# Fitting a helical minibinder to a DUF3343 protein

The surface this binder covers, on a DUF3343 domain-containing protein from Megasphaera, spans helix, strand and loop. Methionine, isoleucine, valine, proline and phenylalanine form a hydrophobic patch, accompanied by arginines, a lysine and exposed backbone groups.

Target sequence: MTERYGLILFPETREAMTAEKEGRAHGLSVRIVPTPGKLVASCGFSLRYDLTGEDELYQFLQHLSVRTDGWYHASRQGLRTDYERWK

Starting binder, 91 residues: SEEESEELIELMENTVKEARKIMRELKELGGVTEKAEELYRKIQEMLRVVRNNDLSPEEIEEIVDKMFEYLYKLFNILEKVEEAEEEEESQ

Folding the sequences together gives this model.
Amino acid sequence: MTERYGLILFPETREAMTAEKEGRAHGLSVRIVPTPGKLVASCGFSLRYDLTGEDELYQFLQHLSVRTDGWYHASRQGLRTDYERWK
Amino acid sequence: SEEESEELIELMENTVKEARKIMRELKELGGVTEKAEELYRKIQEMLRVVRNNDLSPEEIEEIVDKMFEYLYKLFNILEKVEEAEEEEESQ
């Protein structure tokens, strides 16, 4: 089975934690996950989100001026995950 | 699942690394407090608890949430120390 989800990278850990806290408080389906080793990243915390709410989450984080370091679409099949940059 | 638990444990490991980085920065600024040391010890203990017990992913997730609360408190301590340092330099 292929699992699809969104992943946000951040320049700093505080940004990722703020995004999760504020996103959950706003009712968005998000959680912090470890940054995948495949991706070149500034910190070890990333935010996983449901793709169904992607546009709402994007506008929300822009409104909060949360800085991000890339938005990715993940496709996981078994132990293999492929990432494609969305923004 | 076991995959979920492994991901959560990796996240806890990254949290300990971040907390250690904060403690090093506090030491450089001369701002280590008993509270900061206590928070750091609690973060480390949470990882030990999860590693030494067979907890469900749900139980581990609850511990991760508390662990993040403590990391937030460490960031706040560092921020206050940095603000105090900046005020001294401006005077």

Binder helix 1 lays Leu11 against target Ile32, Val33, Pro34 and Phe45, while helix 3 gathers Phe68, Leu71, Tyr72 and Phe75 around target Met17. All structures and effects on binding here are computed, not measured. Each variant is made from the running best, initially the starting binder.

## Y72F

Problem: Imagine a binder differing from the running best only by Y72F. How would its affinity compare?

Solution: Predicted affinity is lower. Binder Tyr72 hydrogen-bonds to the backbone of target Met17 and Thr18 and rests against Met17 and Lys21. Phenylalanine keeps only the Met17 packing, suggesting that the hydroxyl anchors the ring.

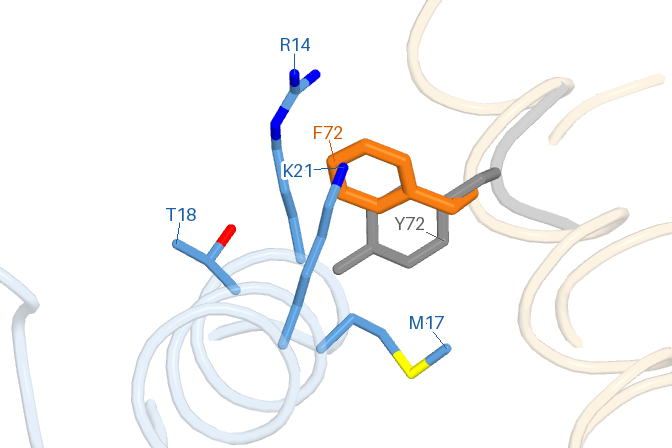
Y72F beside target Met17, Thr18 and Lys21, with the old side chain gray, the new one orange and target residues blue. In every panel, a dashed line is a polar contact in that particular model; some don't hold up in repeat predictions, and the text doesn't count them.

## E7T, E61P and L71Q

Problem: True or false: E7T, E61P and L71Q together would boost affinity.

Solution: False; predicted affinity drops sharply, and the binder cannot be placed reliably. Previously, binder Glu7 paired with target Arg31, Glu61 grazed target Arg24, and Leu71 lay against target Met17. Lost charge, a proline within a helix and lost hydrophobicity could each contribute.

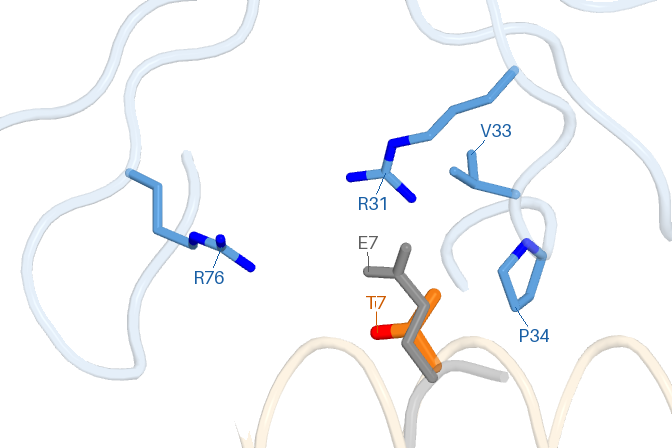
E7T, overlaid on the earlier pose, near target Arg31, Val33 and Pro34.

## E3Q, F68L and L71F

Problem: Does combining E3Q, F68L and L71F improve or worsen binding?

Solution: It worsens predicted binding. Binder residue 3 trades a salt bridge with target Arg76 for a hydrogen bond to the Gly78 backbone. Binder residue 68 loses its hold on target Met17, Ile32 and Phe45, although the new Phe71 reaches target Thr13, Met17 and Phe45. Relocating the aromatic ring apparently fails to offset the losses, but no single change is isolated.

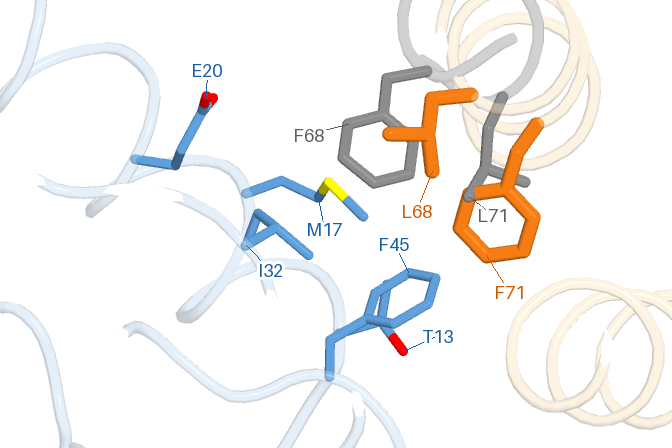
L71F and F68L near target Thr13, Met17, Ile32 and Phe45.

## L11F and Y72I

Problem: Were the binder to carry L11F and Y72I, how would it fare?

Solution: Far worse, by prediction, with no dependable bound structure. Phenylalanine may crowd the spot that binder Leu11 fills against target Ile32, Val33, Pro34 and Phe45, and isoleucine cannot make the hydrogen bonds of binder Tyr72.

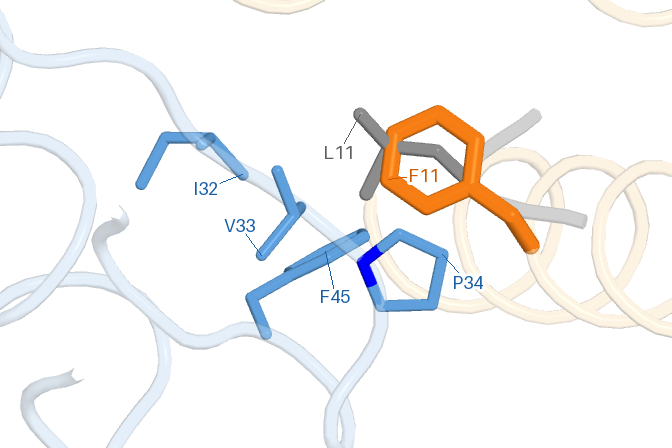
L11F beside target Ile32, Val33, Pro34 and Phe45.

## F75V

Problem: How does the F75V variant compare with the running best in affinity?

Solution: It is predicted to outperform it, and F75V is carried forward. Binder Phe75 lay against target Thr13, Arg14 and Met17, whereas valine only brushes Arg14. Elsewhere, binder Thr15 and Leu71 reach target Phe45 and binder Glu82 pairs with target Arg14, though binder Asp65 loses target Arg24. Removing bulk may let the helices settle more favorably.

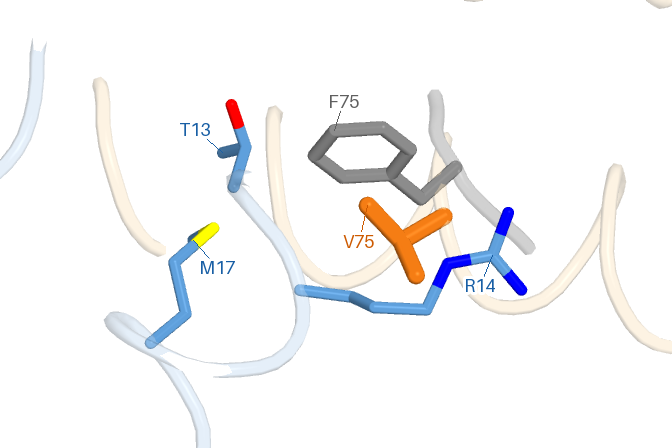
F75V beside target Thr13, Arg14 and Met17.

## Y72F with Val75 in place

Problem: Imagine adding Y72F now. How would affinity compare?

Solution: It is computed to be lower. Binder residue 72 still meets target Met17, but loses its hydrogen bond to that residue's backbone and its contact with target Lys21. The hydroxyl seems to matter here too.

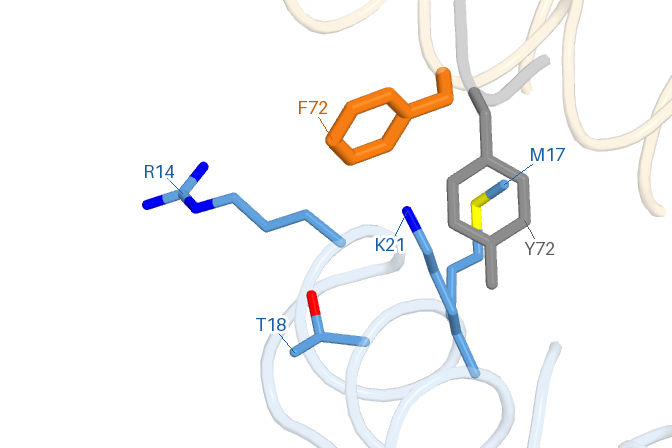
Y72F near target Met17, Thr18 and Lys21.

## E82L

Problem: True or false: E82L would strengthen binding.

Solution: False; modelled affinity goes down. Binder Glu82 forms a salt bridge with target Arg14, which leucine merely skims. An uncharged side chain probably offers the arginine too little in exchange.

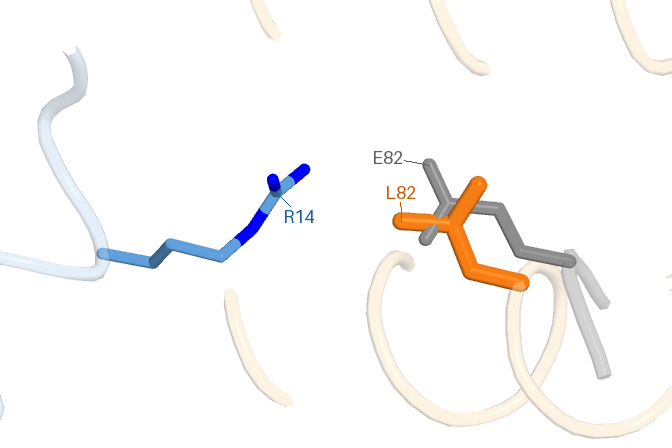
E82L beside target Arg14.

## T15F

Problem: Does T15F improve or worsen binding?

Solution: It is predicted to worsen it. Both side chains contact target Phe45, but with Phe15 present, binder Phe68 loses that same partner and binder Glu82 loses its salt bridge to target Arg14. The added ring may displace better contacts.

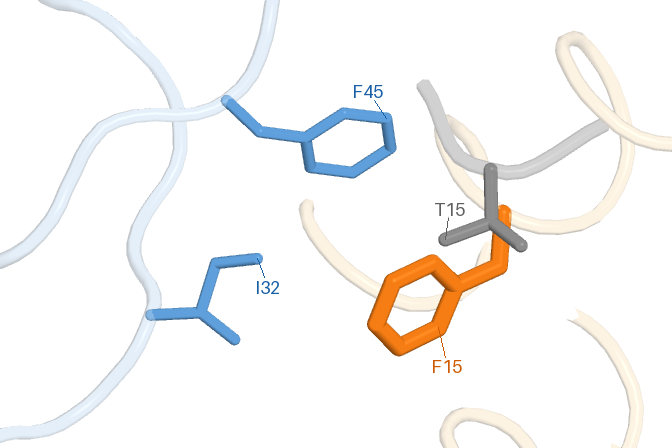
T15F near target Ile32 and Phe45.

## E10Q and T33S

Problem: Were the binder to carry E10Q and T33S, how would it fare?

Solution: Better, by prediction, and both changes join the running best. Binder Gln10 rests on target Pro34 as glutamate did, and binder loop residue 33 has no lasting target contact either way. Binder Asn14 gains packing against target Gly44, but the contacts do not reveal which change helps, or why.

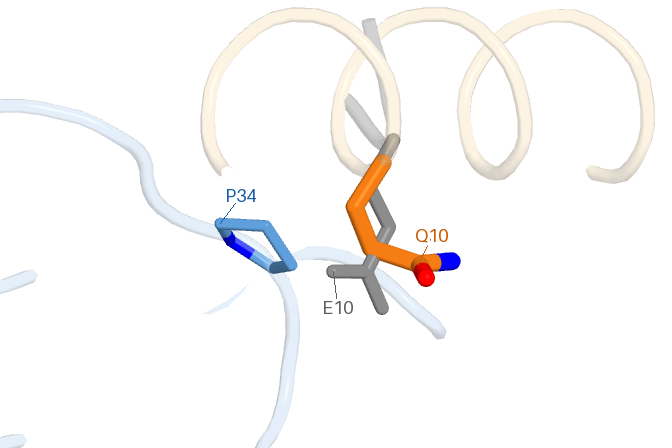
E10Q beside target Pro34.

## Q10L, V75L and L78D

Problem: How does a variant with Q10L, V75L and L78D compare with the running best?

Solution: Its predicted affinity falls short. Binder Leu10 retains target Pro34, binder Leu75 engages target Arg14 more fully, and binder Asp78 gives up a faint contact with that arginine. Binder Asn14 and Glu18 lose contacts with target Gly44, so the combination may unsettle helix 1.

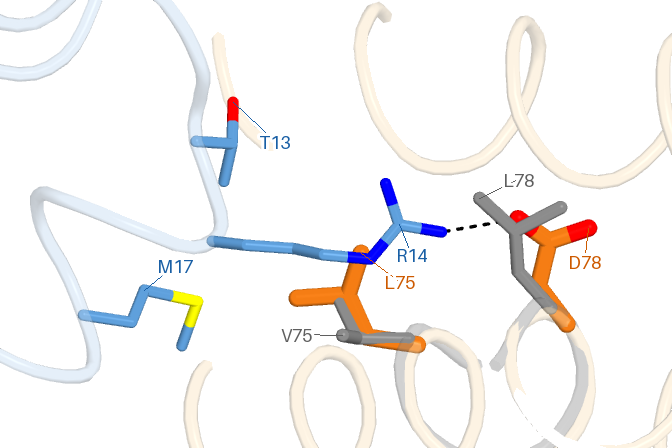
V75L and L78D near target Thr13, Arg14 and Met17.

## Q10F, N14V and E18D

Problem: Imagine the running best with Q10F, N14V and E18D. How would its affinity compare?

Solution: Expected affinity is much lower. Binder Phe10 still meets target Pro34, but binder Val14 loses asparagine's hydrogen bond to the target Gly44 backbone. Binder Asp18, one carbon shorter than glutamate, keeps its bond to target Thr13 but no longer reaches Gly44 or Phe45. Losing both backbone bonds is a plausible cause, though the changes are not separated.

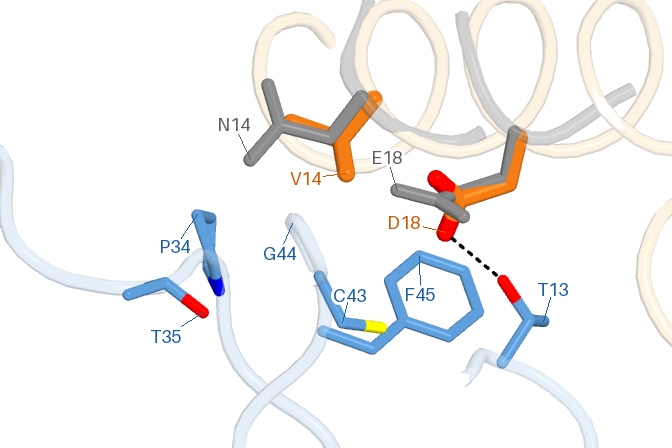
N14V and E18D near target Thr13, Gly44 and Phe45.

## E79H

Problem: True or false: E79H would raise affinity.

Solution: False; computed affinity falls steeply. Both side chains only graze target Arg14, and binder Asn14 loses its packing against target Gly44. The contacts hardly explain so large a drop, although negative charge near the arginine may help at a distance.

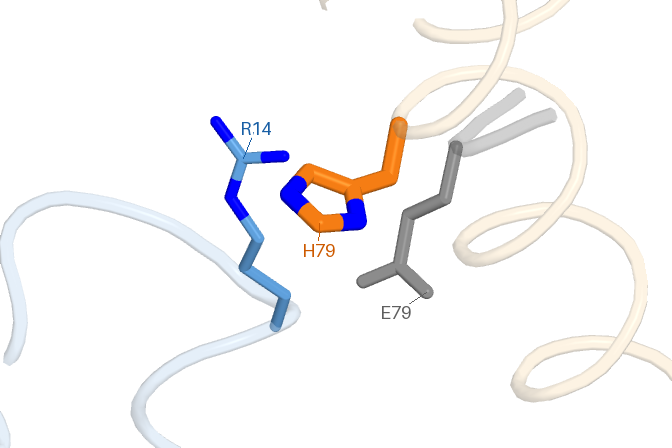
E79H beside target Arg14.

## Q10R, L11Y and E25D

Problem: Do Q10R, L11Y and E25D together improve or worsen binding?

Solution: They greatly worsen predicted binding, leaving the binder's placement uncertain. Beforehand, binder Gln10 met target Pro34, Leu11 met target Val33, Pro34 and Phe45, and Glu25 brushed target Arg14. Tyrosine may be too bulky at position 11, as phenylalanine may have been, and positive charge may suit this arginine-rich surface poorly.

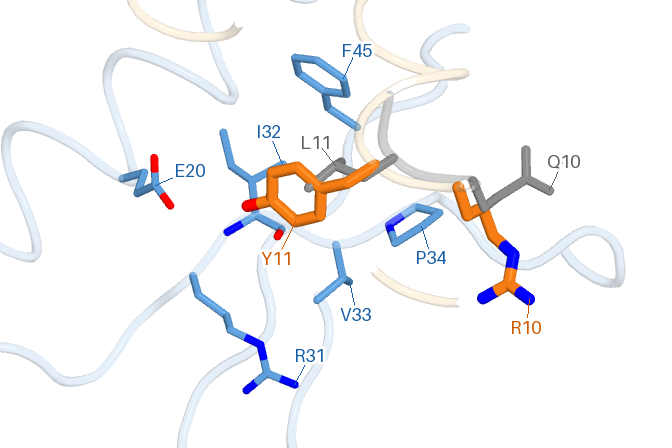
L11Y and Q10R, overlaid on the earlier pose, near target Arg31, Val33, Pro34 and Phe45.

## T15A

Problem: Were the binder to carry T15A, how would it fare?

Solution: It is expected to fare better, and T15A is kept. Alanine contacts target Phe45 as threonine did, and no new contact explains the gain. Alanine favors helices, and given the T15F result, a small side chain may fit best here.

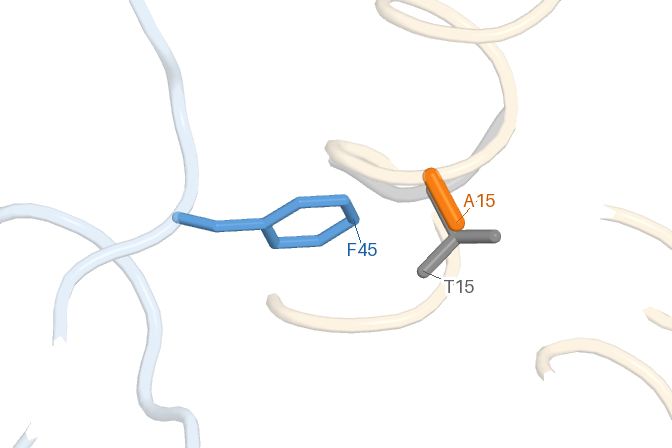
T15A beside target Phe45.

## F68L

Problem: How does the F68L variant compare with the running best?

Solution: It falls short in predicted affinity. Binder Phe68 sits against target Ile32 and Phe45, while leucine scarcely reaches Met17 and Phe45. Binder Glu18 and Lys21 also lose hydrogen bonds to the backbone of target Gly44 and Ser42. The patch seems to need the ring's reach.

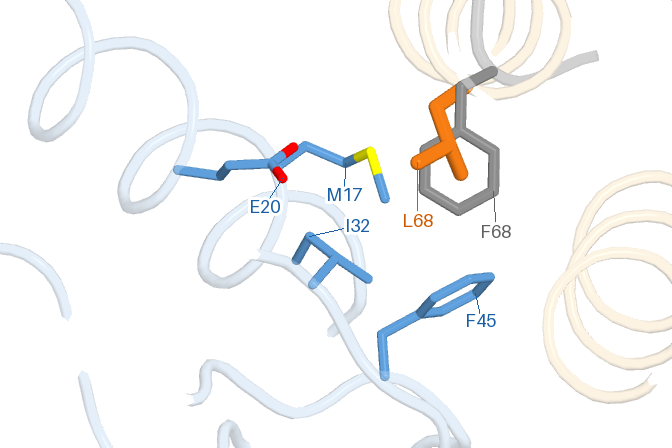
F68L near target Met17, Ile32 and Phe45.

## Y72F with Ala15 in place

Problem: Imagine Y72F on this running best. How would affinity compare?

Solution: Predicted affinity is far lower. Binder Tyr72 here touches and hydrogen-bonds to target Lys21, and phenylalanine retains only target Met17. Helix 1 also loses bonds to target Ser42 and Gly44, suggesting that the hydroxyl helps position the whole binder.

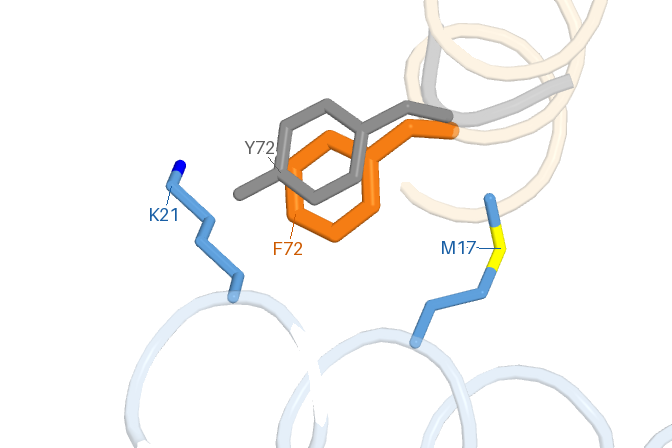
Y72F beside target Met17 and Lys21.

## I9R, V50A and Y70L

Problem: True or false: I9R, V50A and Y70L together would boost affinity.

Solution: True; modelled affinity rises, and all three are carried forward. None of these positions holds a lasting target contact, before or after. Binder Glu7, Asn14 and Leu71 gain packing against target Val33, Phe45 and Thr13 respectively, while binder Ala15 loses target Phe45. The benefit is presumably indirect and cannot be assigned to one change.

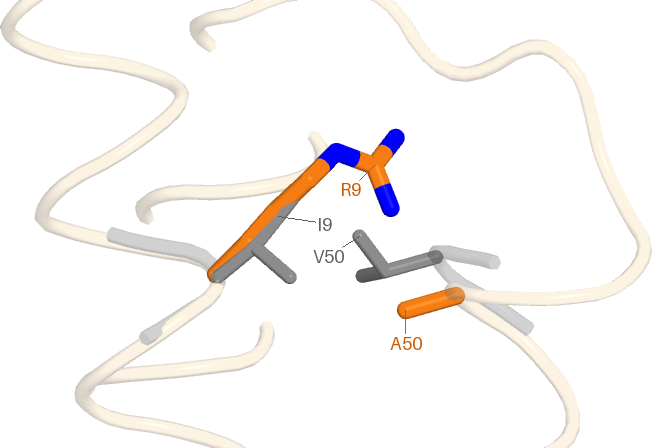
I9R and V50A, with no target residue near enough to show.

## K73E and E79H

Problem: Does pairing K73E with E79H improve or worsen binding?

Solution: It severely worsens predicted binding, and no trustworthy complex emerges. Binder Lys73 had no stable target contact, and Glu79 only skimmed target Arg14. E79H alone was very costly earlier, so it may account for this result without any harm from K73E.

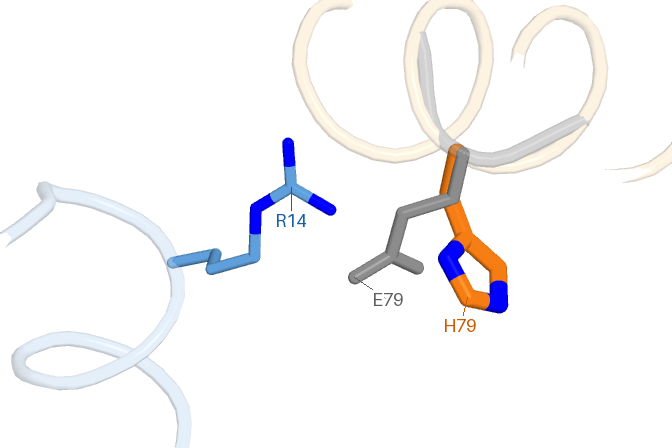
E79H, overlaid on the earlier pose, beside target Arg14.

## The overall best design

The best design carries I9R, E10Q, T15A, T33S, V50A, Y70L and F75V. It is predicted to bind far better than the starting binder, with a confidently modelled interface.

Final sequence: SEEESEELRQLMENAVKEARKIMRELKELGGVSEKAEELYRKIQEMLRVARNNDLSPEEIEEIVDKMFELLYKLVNILEKVEEAEEEEESQ

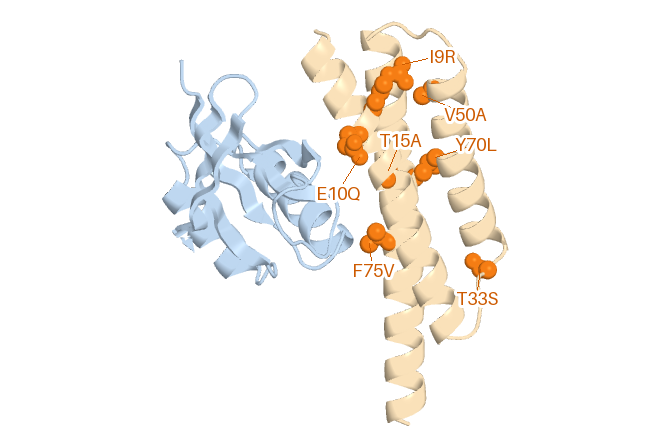
The final complex, with the target pale blue, the binder pale orange and side chains changed from the start as orange spheres.

## What this target wants

The predictions favor a hydrophobic center of binder Leu11, Phe68 and Leu71 over target Met17, Ile32, Val33, Pro34 and Phe45. They prefer an aromatic ring at binder position 68, tyrosine with its hydroxyl at 72, and small side chains at 15 and 75.

Around that center, they favor hydrogen bonds from binder Asn14, Glu18 and Lys21 to the backbone of target Gly44 and Ser42. Binder glutamates face the target's arginines: Glu3 at Arg76, Glu7 at Arg31, and Glu25, Glu79 and Glu82 around Arg14.

Single changes to the binder argue against removing the Tyr72 hydroxyl, shrinking Phe68, placing a ring at 15, or losing the acid at 79 or 82. Bulky rings at 11 and weaker hydrogen bonding at 14 and 18 also look unfavorable, though those predictions rest on combined changes.